Engineer: The target is bacteriohemerythrin from Plebeiobacterium: MAIIKWNESYNLNIKIIDEQHKKLVDMINEFYLEIQNKSSNELIGDLIKKMKEYISFHFKTEEELLERSGYKNLLEHKVKHKEFTDKVANLEERFLNGRMVLSFEITNFLKDWLITHIQKSDKDYVSSVLN

The starting nanobody, numbered sequentially along its chain, is: QVQLVESGGGLVQPGRSLRLSCAASGYDYVPVLVAWYRQAPGKQRELVASILINGKTNYADSVKGRFTISRDNGKNTVYLQMNSLKPEDTAVYYCNVLAPTYWGQGTQVTVSS

Predicted complex (target, then binder):
Amino acid sequence: MAIIKWNESYNLNIKIIDEQHKKLVDMINEFYLEIQNKSSNELIGDLIKKMKEYISFHFKTEEELLERSGYKNLLEHKVKHKEFTDKVANLEERFLNGRMVLSFEITNFLKDWLITHIQKSDKDYVSSVLN
Amino acid sequence: QVQLVESGGGLVQPGRSLRLSCAASGYDYVPVLVAWYRQAPGKQRELVASILINGKTNYADSVKGRFTISRDNGKNTVYLQMNSLKPEDTAVYYCNVLAPTYWGQGTQVTVSS
């Protein structure tokens, strides 16, 4: 069973952003499943790397959109992106160096951060893009 | 499969005008943001102009008042009208759509006497 089920309230109605958010949800669900299945460290490490790369791609996409839309809270939004990007990079480093025991606390952190970010921080910028 | 095709570049004298076009195909929706970038020899690629789906536009200071970006969503085409061209506008001009990020192959604009 997926740790995140897509909810209509997550839609911002900016199609490309919604598509990227859905991709992130899928990656977190896959990560959760592979931890549950006790998959190899190589597979888990590859998933963390792919999530890290997609997170960076997604944040760059959002930040360009927000800059061009004149979104007034862009700096604050970028700070939240940087904080999360740094935490995911730290997760990857600790896992690859054998200094981390995988747990569902990590997947709950990723889930809670993403859902909160979409529903609070991302919702705030919608009118600057669409209206 | 998304494709971006730039056209309208060429060699012109200072003070003349060109109109660049960017035709997008392979989208099942209208891009939320389309932009023109340019890259002169030995320089980094820089934003020239952008247009949002809601019609909001932005321009680099160096082109403000001379260039106009517009879009025809019915043709899925974005235009850059470049007036009062200067030698420093010489560059390869690229069309870009935000997401997923796609770049065209570029069209050369050369402004020289």

Analyst: All structures and effects on binding here are computed estimates, not measurements.

Engineer: Is the L33R, L52V variant predicted to lose affinity for the target?

Analyst: Yes, predicted affinity is lost, so the starting design remains the running best. Binder L33 in CDR1 rests against target R68, and binder L52 in CDR2 against target S69. The variant cannot be placed reliably. An arginine beside target R68 may be repelled, while valine shortens the reach toward S69.

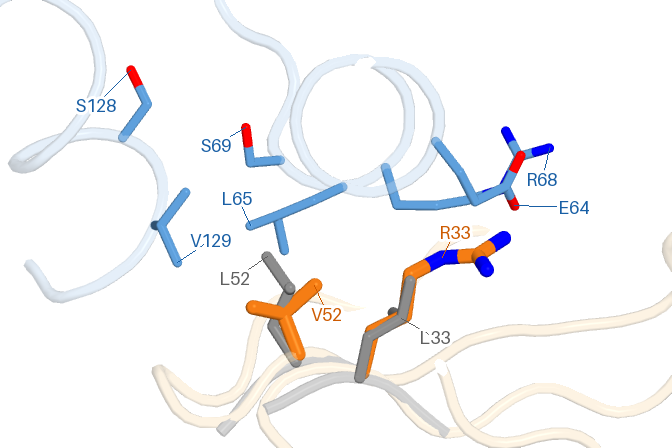
L33R and L52V overlaid on the earlier pose near target R68 and S69, with old side chains gray, new ones orange and target residues blue. Only one of the repeated predictions is pictured each time, with dashes for its possible hydrogen bonds; a bond that most other predictions lack is treated as absent in the text.

Engineer: Could N58K with A99G weaken the interaction?

Analyst: Unlikely; the pair is expected to strengthen it greatly and becomes the running best. In CDR2, N58 hydrogen-bonds to the backbone of target R68, whereas the longer K58 lies against that residue. In CDR3, A99 contacts target I16, while glycine only grazes I16, F57 and T61. Lysine's long hydrocarbon stem may pack usefully, but neither replacement can take sole credit.

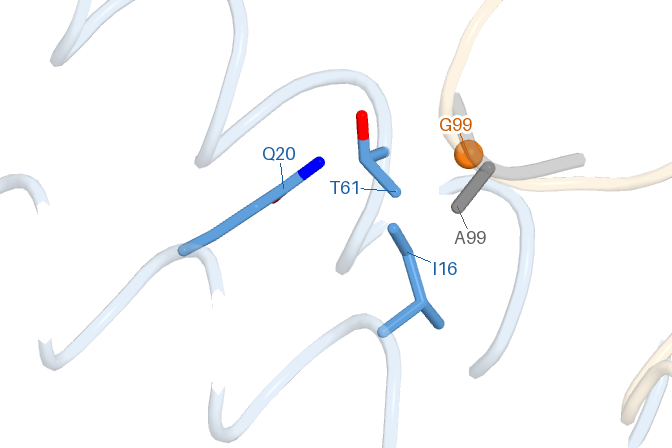
A99G beside target I16, Q20 and T61.

Engineer: Comment on whether L98M with G99N favours or disfavours binding.

Analyst: It disfavours predicted binding and is dropped. Binder L98 in CDR3 sits against target T61, E64 and L65; methionine keeps T61 and L65 but loses E64. Binder N99 finds no lasting partner. Branched leucine may fit this helical surface better, and polar asparagine may be ill suited near target I16 and F57.

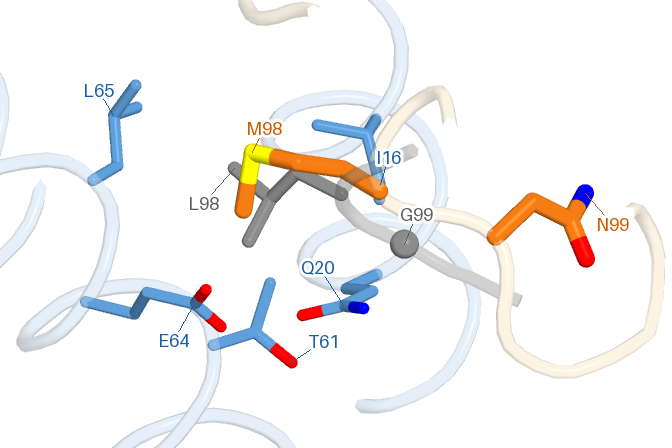
L98M and G99N near target I16, T61, E64 and L65.

Engineer: Do V32I and N54Y strengthen the binder's hold?

Analyst: No, modelled binding gets much weaker, and neither is kept. V32 in CDR1 meets hydrophobic target I14 and L65. N54 in CDR2 hydrogen-bonds to the backbone of target S128, V129 and N131. The variant has no dependable placement, but tyrosine probably cannot reproduce the small amide's bonds, and isoleucine may crowd its site.

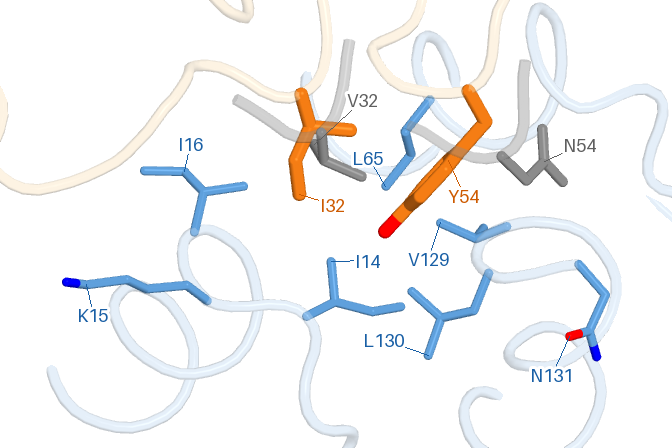
V32I and N54Y with target I14, L65, V129 and N131.

Engineer: Do L52I and P100N make this a weaker binder?

Analyst: No, a stronger one by prediction, and it becomes the running best. Binder L52 touches target S69 and V129; isoleucine touches R68 and S69, while binder I53 picks up target V129. In CDR3, P100 only brushes target I16, and asparagine has no consistent contact. Rearranged CDR2 packing could explain the gain, though P100N might contribute through loop shape.

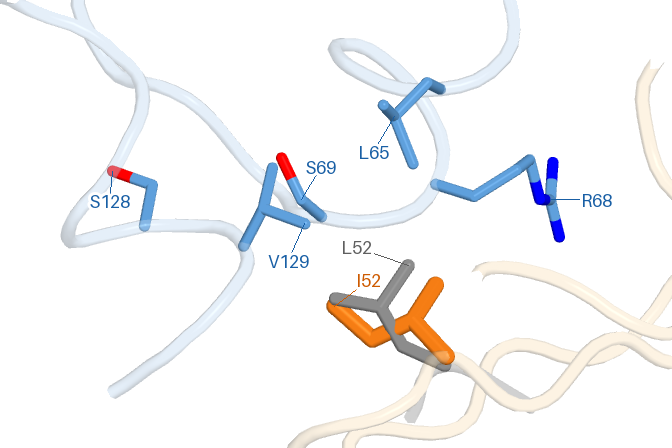
L52I among target R68, S69 and V129.

Engineer: Is the K56L, G99A variant better, worse, or the same as the running best?

Analyst: Better in predicted binding, so both carry forward. K56 in CDR2 lies against target S69 and hydrogen-bonds to its backbone; leucine keeps only the packing. Binder A99 returns, trading glycine's faint touch on target F57 for contact with I16. The hydrogen bond appears dispensable in this pairing, and alanine's methyl plausibly suits its nonpolar partner.

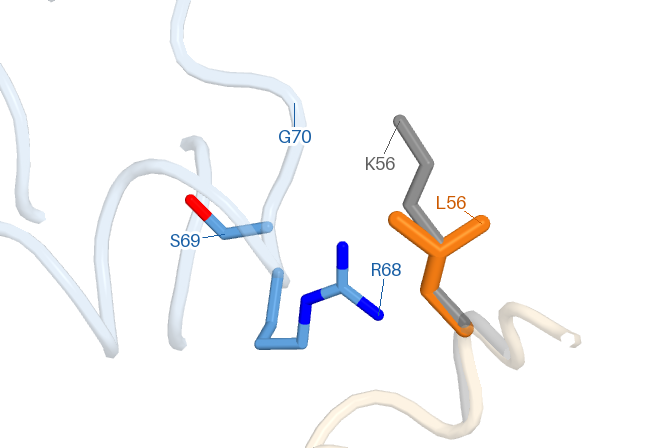
K56L beside target R68, S69 and G70.

Engineer: Does the S50D, N54Y variant lose affinity?

Analyst: Yes, computed affinity falls sharply, and the running best stands. S50 in CDR2 hydrogen-bonds to target R68, and binder N54 to the backbone of target S128 and V129. Aspartate might seem a natural partner for arginine, yet no trustworthy complex emerges. N54Y also features in an earlier large loss, so aspartate's own effect is unclear.

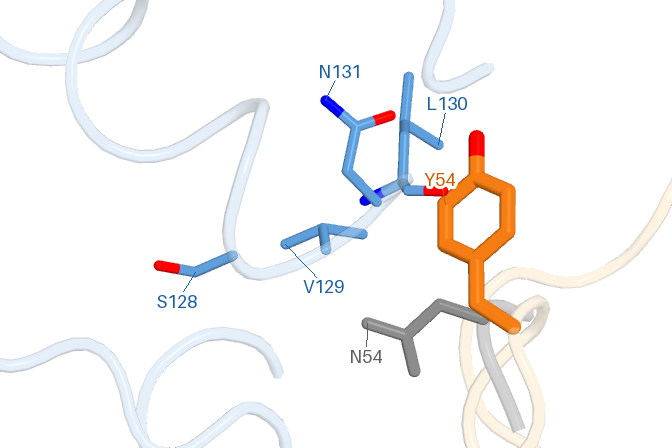
N54Y overlaid on the earlier pose near target S128, V129 and N131.

Engineer: Could Y29A with S50T weaken the interaction?

Analyst: Yes, it is predicted to, so both are discarded. Y29 in CDR1 leans on target K15, a contact alanine does not sustain. Binder T50 still touches target R68 but lacks serine's hydrogen bond, and binder framework residue L47 loses its R68 contact too. Threonine's extra methyl may disturb that arrangement, though the missing ring could matter as much.

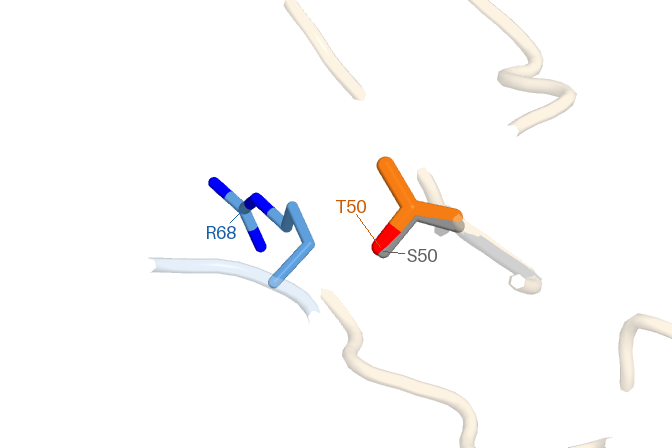
S50T next to target R68.

Engineer: Does Y29L with A99G favour or disfavour binding?

Analyst: It disfavours modelled binding, leaving the running best unchanged. Binder L29 still reaches target K15. Glycine gives up alanine's packing with target I16 for glancing contacts, although binder T101 gains target F57. Leucine may cover the lysine less well than a flat ring does, or the lost methyl may be the cost.

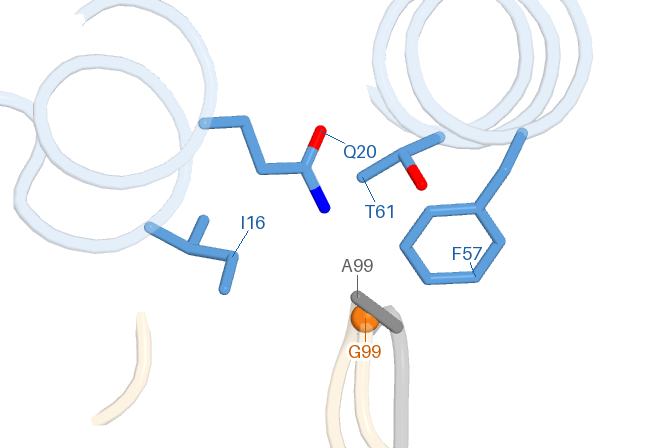
A99G near target I16, F57 and T61.

Engineer: Do N54Q and A99M strengthen the hold on the target?

Analyst: No, expected binding gets far weaker, and neither stays. The variant's position is uncertain, so any reason is an inference. Glutamine retains the amide of binder N54, but an extra carbon may misalign it with the backbone of target S128 and V129. Methionine may be too large where binder A99 meets target I16.

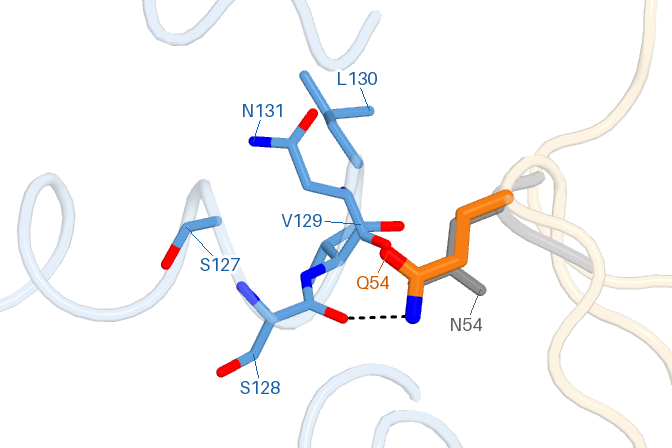
N54Q beside target S128, V129, L130 and N131.

Engineer: Do V32A and I52L make this a weaker binder?

Analyst: Yes, much weaker in the prediction, so the running best holds. Alanine only skims target I14 and L65, which valine sits against. Binder L52 swaps target R68 for V129 while keeping S69. Binder L33 also loses target L65, and binder K58 its packing with target R68, suggesting a looser fit across both loops.

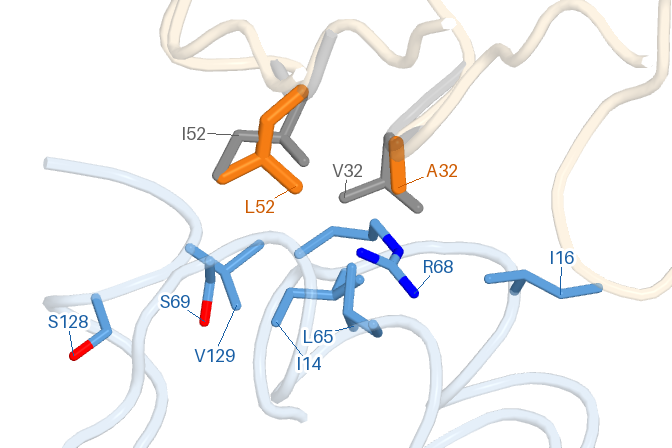
V32A and I52L with target I14, L65, R68, S69 and V129.

Engineer: Is Y29N with L33I better, worse, or the same for binding?

Analyst: Far worse as computed, and it is set aside. Binder Y29 covers target K15, and binder L33 spans target E64, L65 and R68. The new contacts cannot be assigned with confidence. Asparagine offers less packing surface, and isoleucine's branch near the backbone may fit the helix poorly.

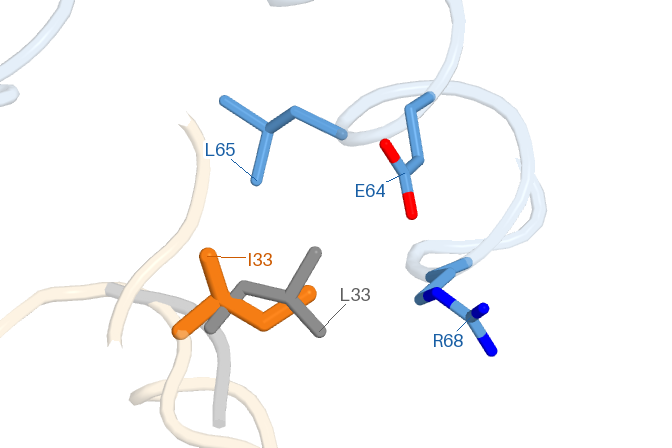
L33I against target E64, L65 and R68.

Engineer: Does the S50N, L98M variant lose affinity?

Analyst: Yes, a large loss is predicted, and neither is adopted. No reliable binding arrangement appears. Asparagine may be too bulky to copy serine's hydrogen bond to target R68, while flexible methionine may again fit less well than leucine against target T61, E64 and L65.

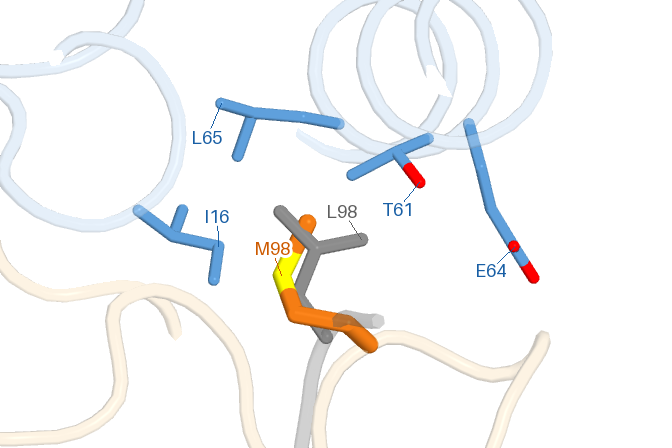
L98M near target T61, E64 and L65.

Engineer: Could S50E with L56Y weaken the interaction?

Analyst: Yes, it is expected to weaken greatly, so the running best stays. Binder S50 and L56 meet the adjacent target residues R68 and S69, and the variant cannot be confidently positioned. Enlarging both side chains may crowd this helix end, outweighing any attraction between glutamate and arginine.

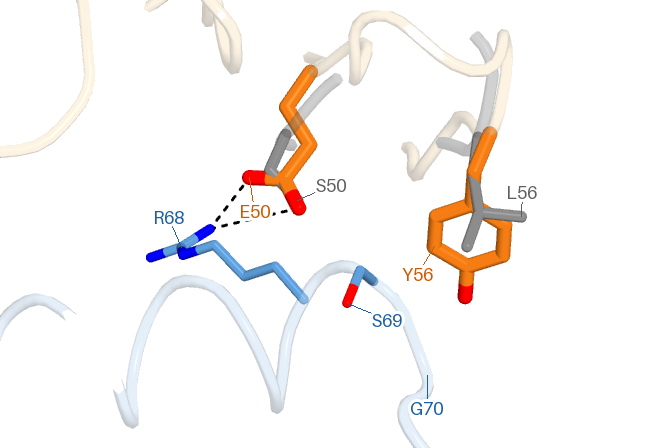
S50E and L56Y beside target R68, S69 and G70.

Engineer: Comment on whether Y29E with L33R favours or disfavours binding.

Analyst: It strongly disfavours predicted binding and is not kept. Glutamate could in principle pair with target K15, and arginine with target E64, but no convincing complex supports that. Both replacements remove hydrophobic packing surface, and binder R33 would again sit near positively charged target R68.

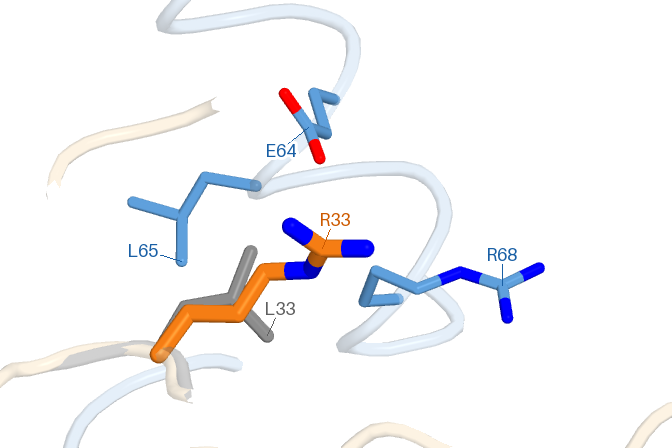
L33R overlaid on the earlier pose near target E64, L65 and R68.

Engineer: Do N54Q and L98M strengthen the binder's hold?

Analyst: No, computed binding gets much weaker, and both are dropped. The placement is unresolved. Binder N54's bonds to the target backbone and binder L98's fit against target T61, E64 and L65 may both suffer. Each replacement appears in earlier losing rounds, but never alone.

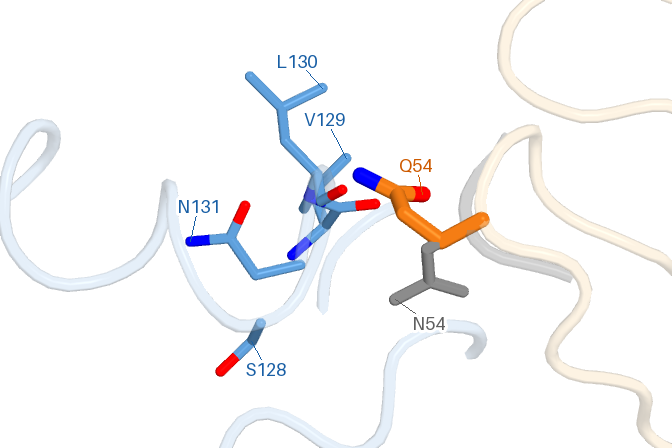
N54Q overlaid on the earlier pose near target S128, V129 and N131.

Engineer: Do L56I and L98I make this a weaker binder?

Analyst: Yes, far weaker as modelled, so both leucines stay. Binder I56 still meets target S69, and binder I98 still meets target T61, E64 and L65. The partners are unchanged, so the contacts do not explain the loss.

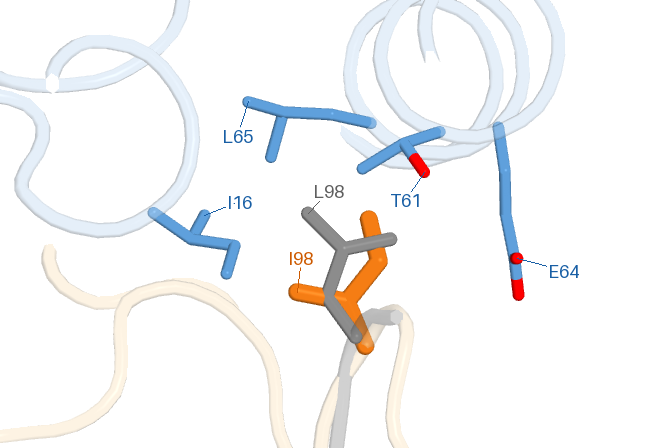
L98I against target T61, E64 and L65.

Engineer: Is the L56W, L98H variant better, worse, or the same as the running best?

Analyst: Much worse for predicted binding, and it is rejected. Its bound geometry is uncertain. Tryptophan may be too large beside target S69, and histidine puts a polar ring where leucine nestles against target T61, E64 and L65.

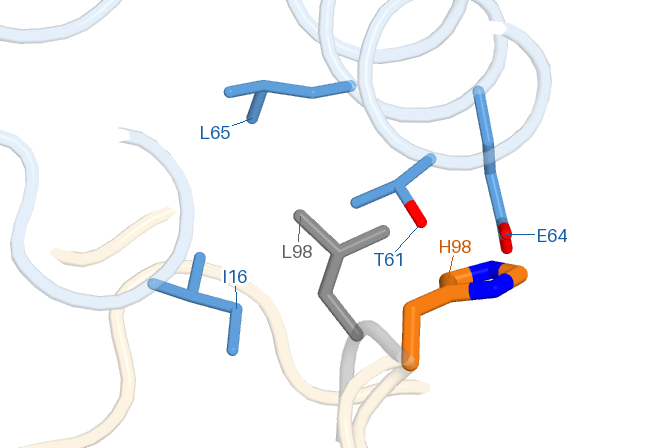
L98H overlaid on the earlier pose near target T61, E64 and L65.

Engineer: Which design is best overall?

Analyst: The one from round six, predicted to bind far better than the start. It carries L52I, K56L, N58K and P100N, with A99 restored: QVQLVESGGGLVQPGRSLRLSCAASGYDYVPVLVAWYRQAPGKQRELVASIIINGLTKYADSVKGRFTISRDNGKNTVYLQMNSLKPEDTAVYYCNVLANTYWGQGTQVTVSS

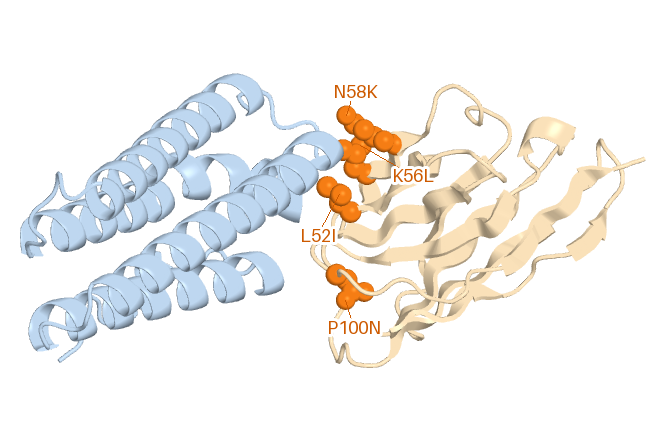
The whole final complex, with the target pale blue, the binder pale orange and side chains that differ from the start as orange spheres.

Engineer: What does this target want from a binder?

Analyst: The predictions favour closely fitted hydrophobic side chains: binder V32, L33 and L98 around target L65, binder A99 on target I16, and binder Y29 along target K15. Around target R68 and S69, they favour a small hydrogen-bonding S50 on the binder, aliphatic L47, I52 and L56, and K58, which also bonds to the backbone of target E67. Near the end of the target chain, they favour hydrophobic binder I53 and the short amide of N54, which bonds to the backbone of target S128 and V129.

They disfavour variants with larger residues at binder positions 50 or 54, arginine at 33, aromatic rings at 56, or substitutes for Y29, V32 or L98, even conservative ones. Since the replacements come in pairs, these individual preferences are inferences, but together they favour preserving shape and hydrogen-bond reach over adding bulk or seemingly complementary charge.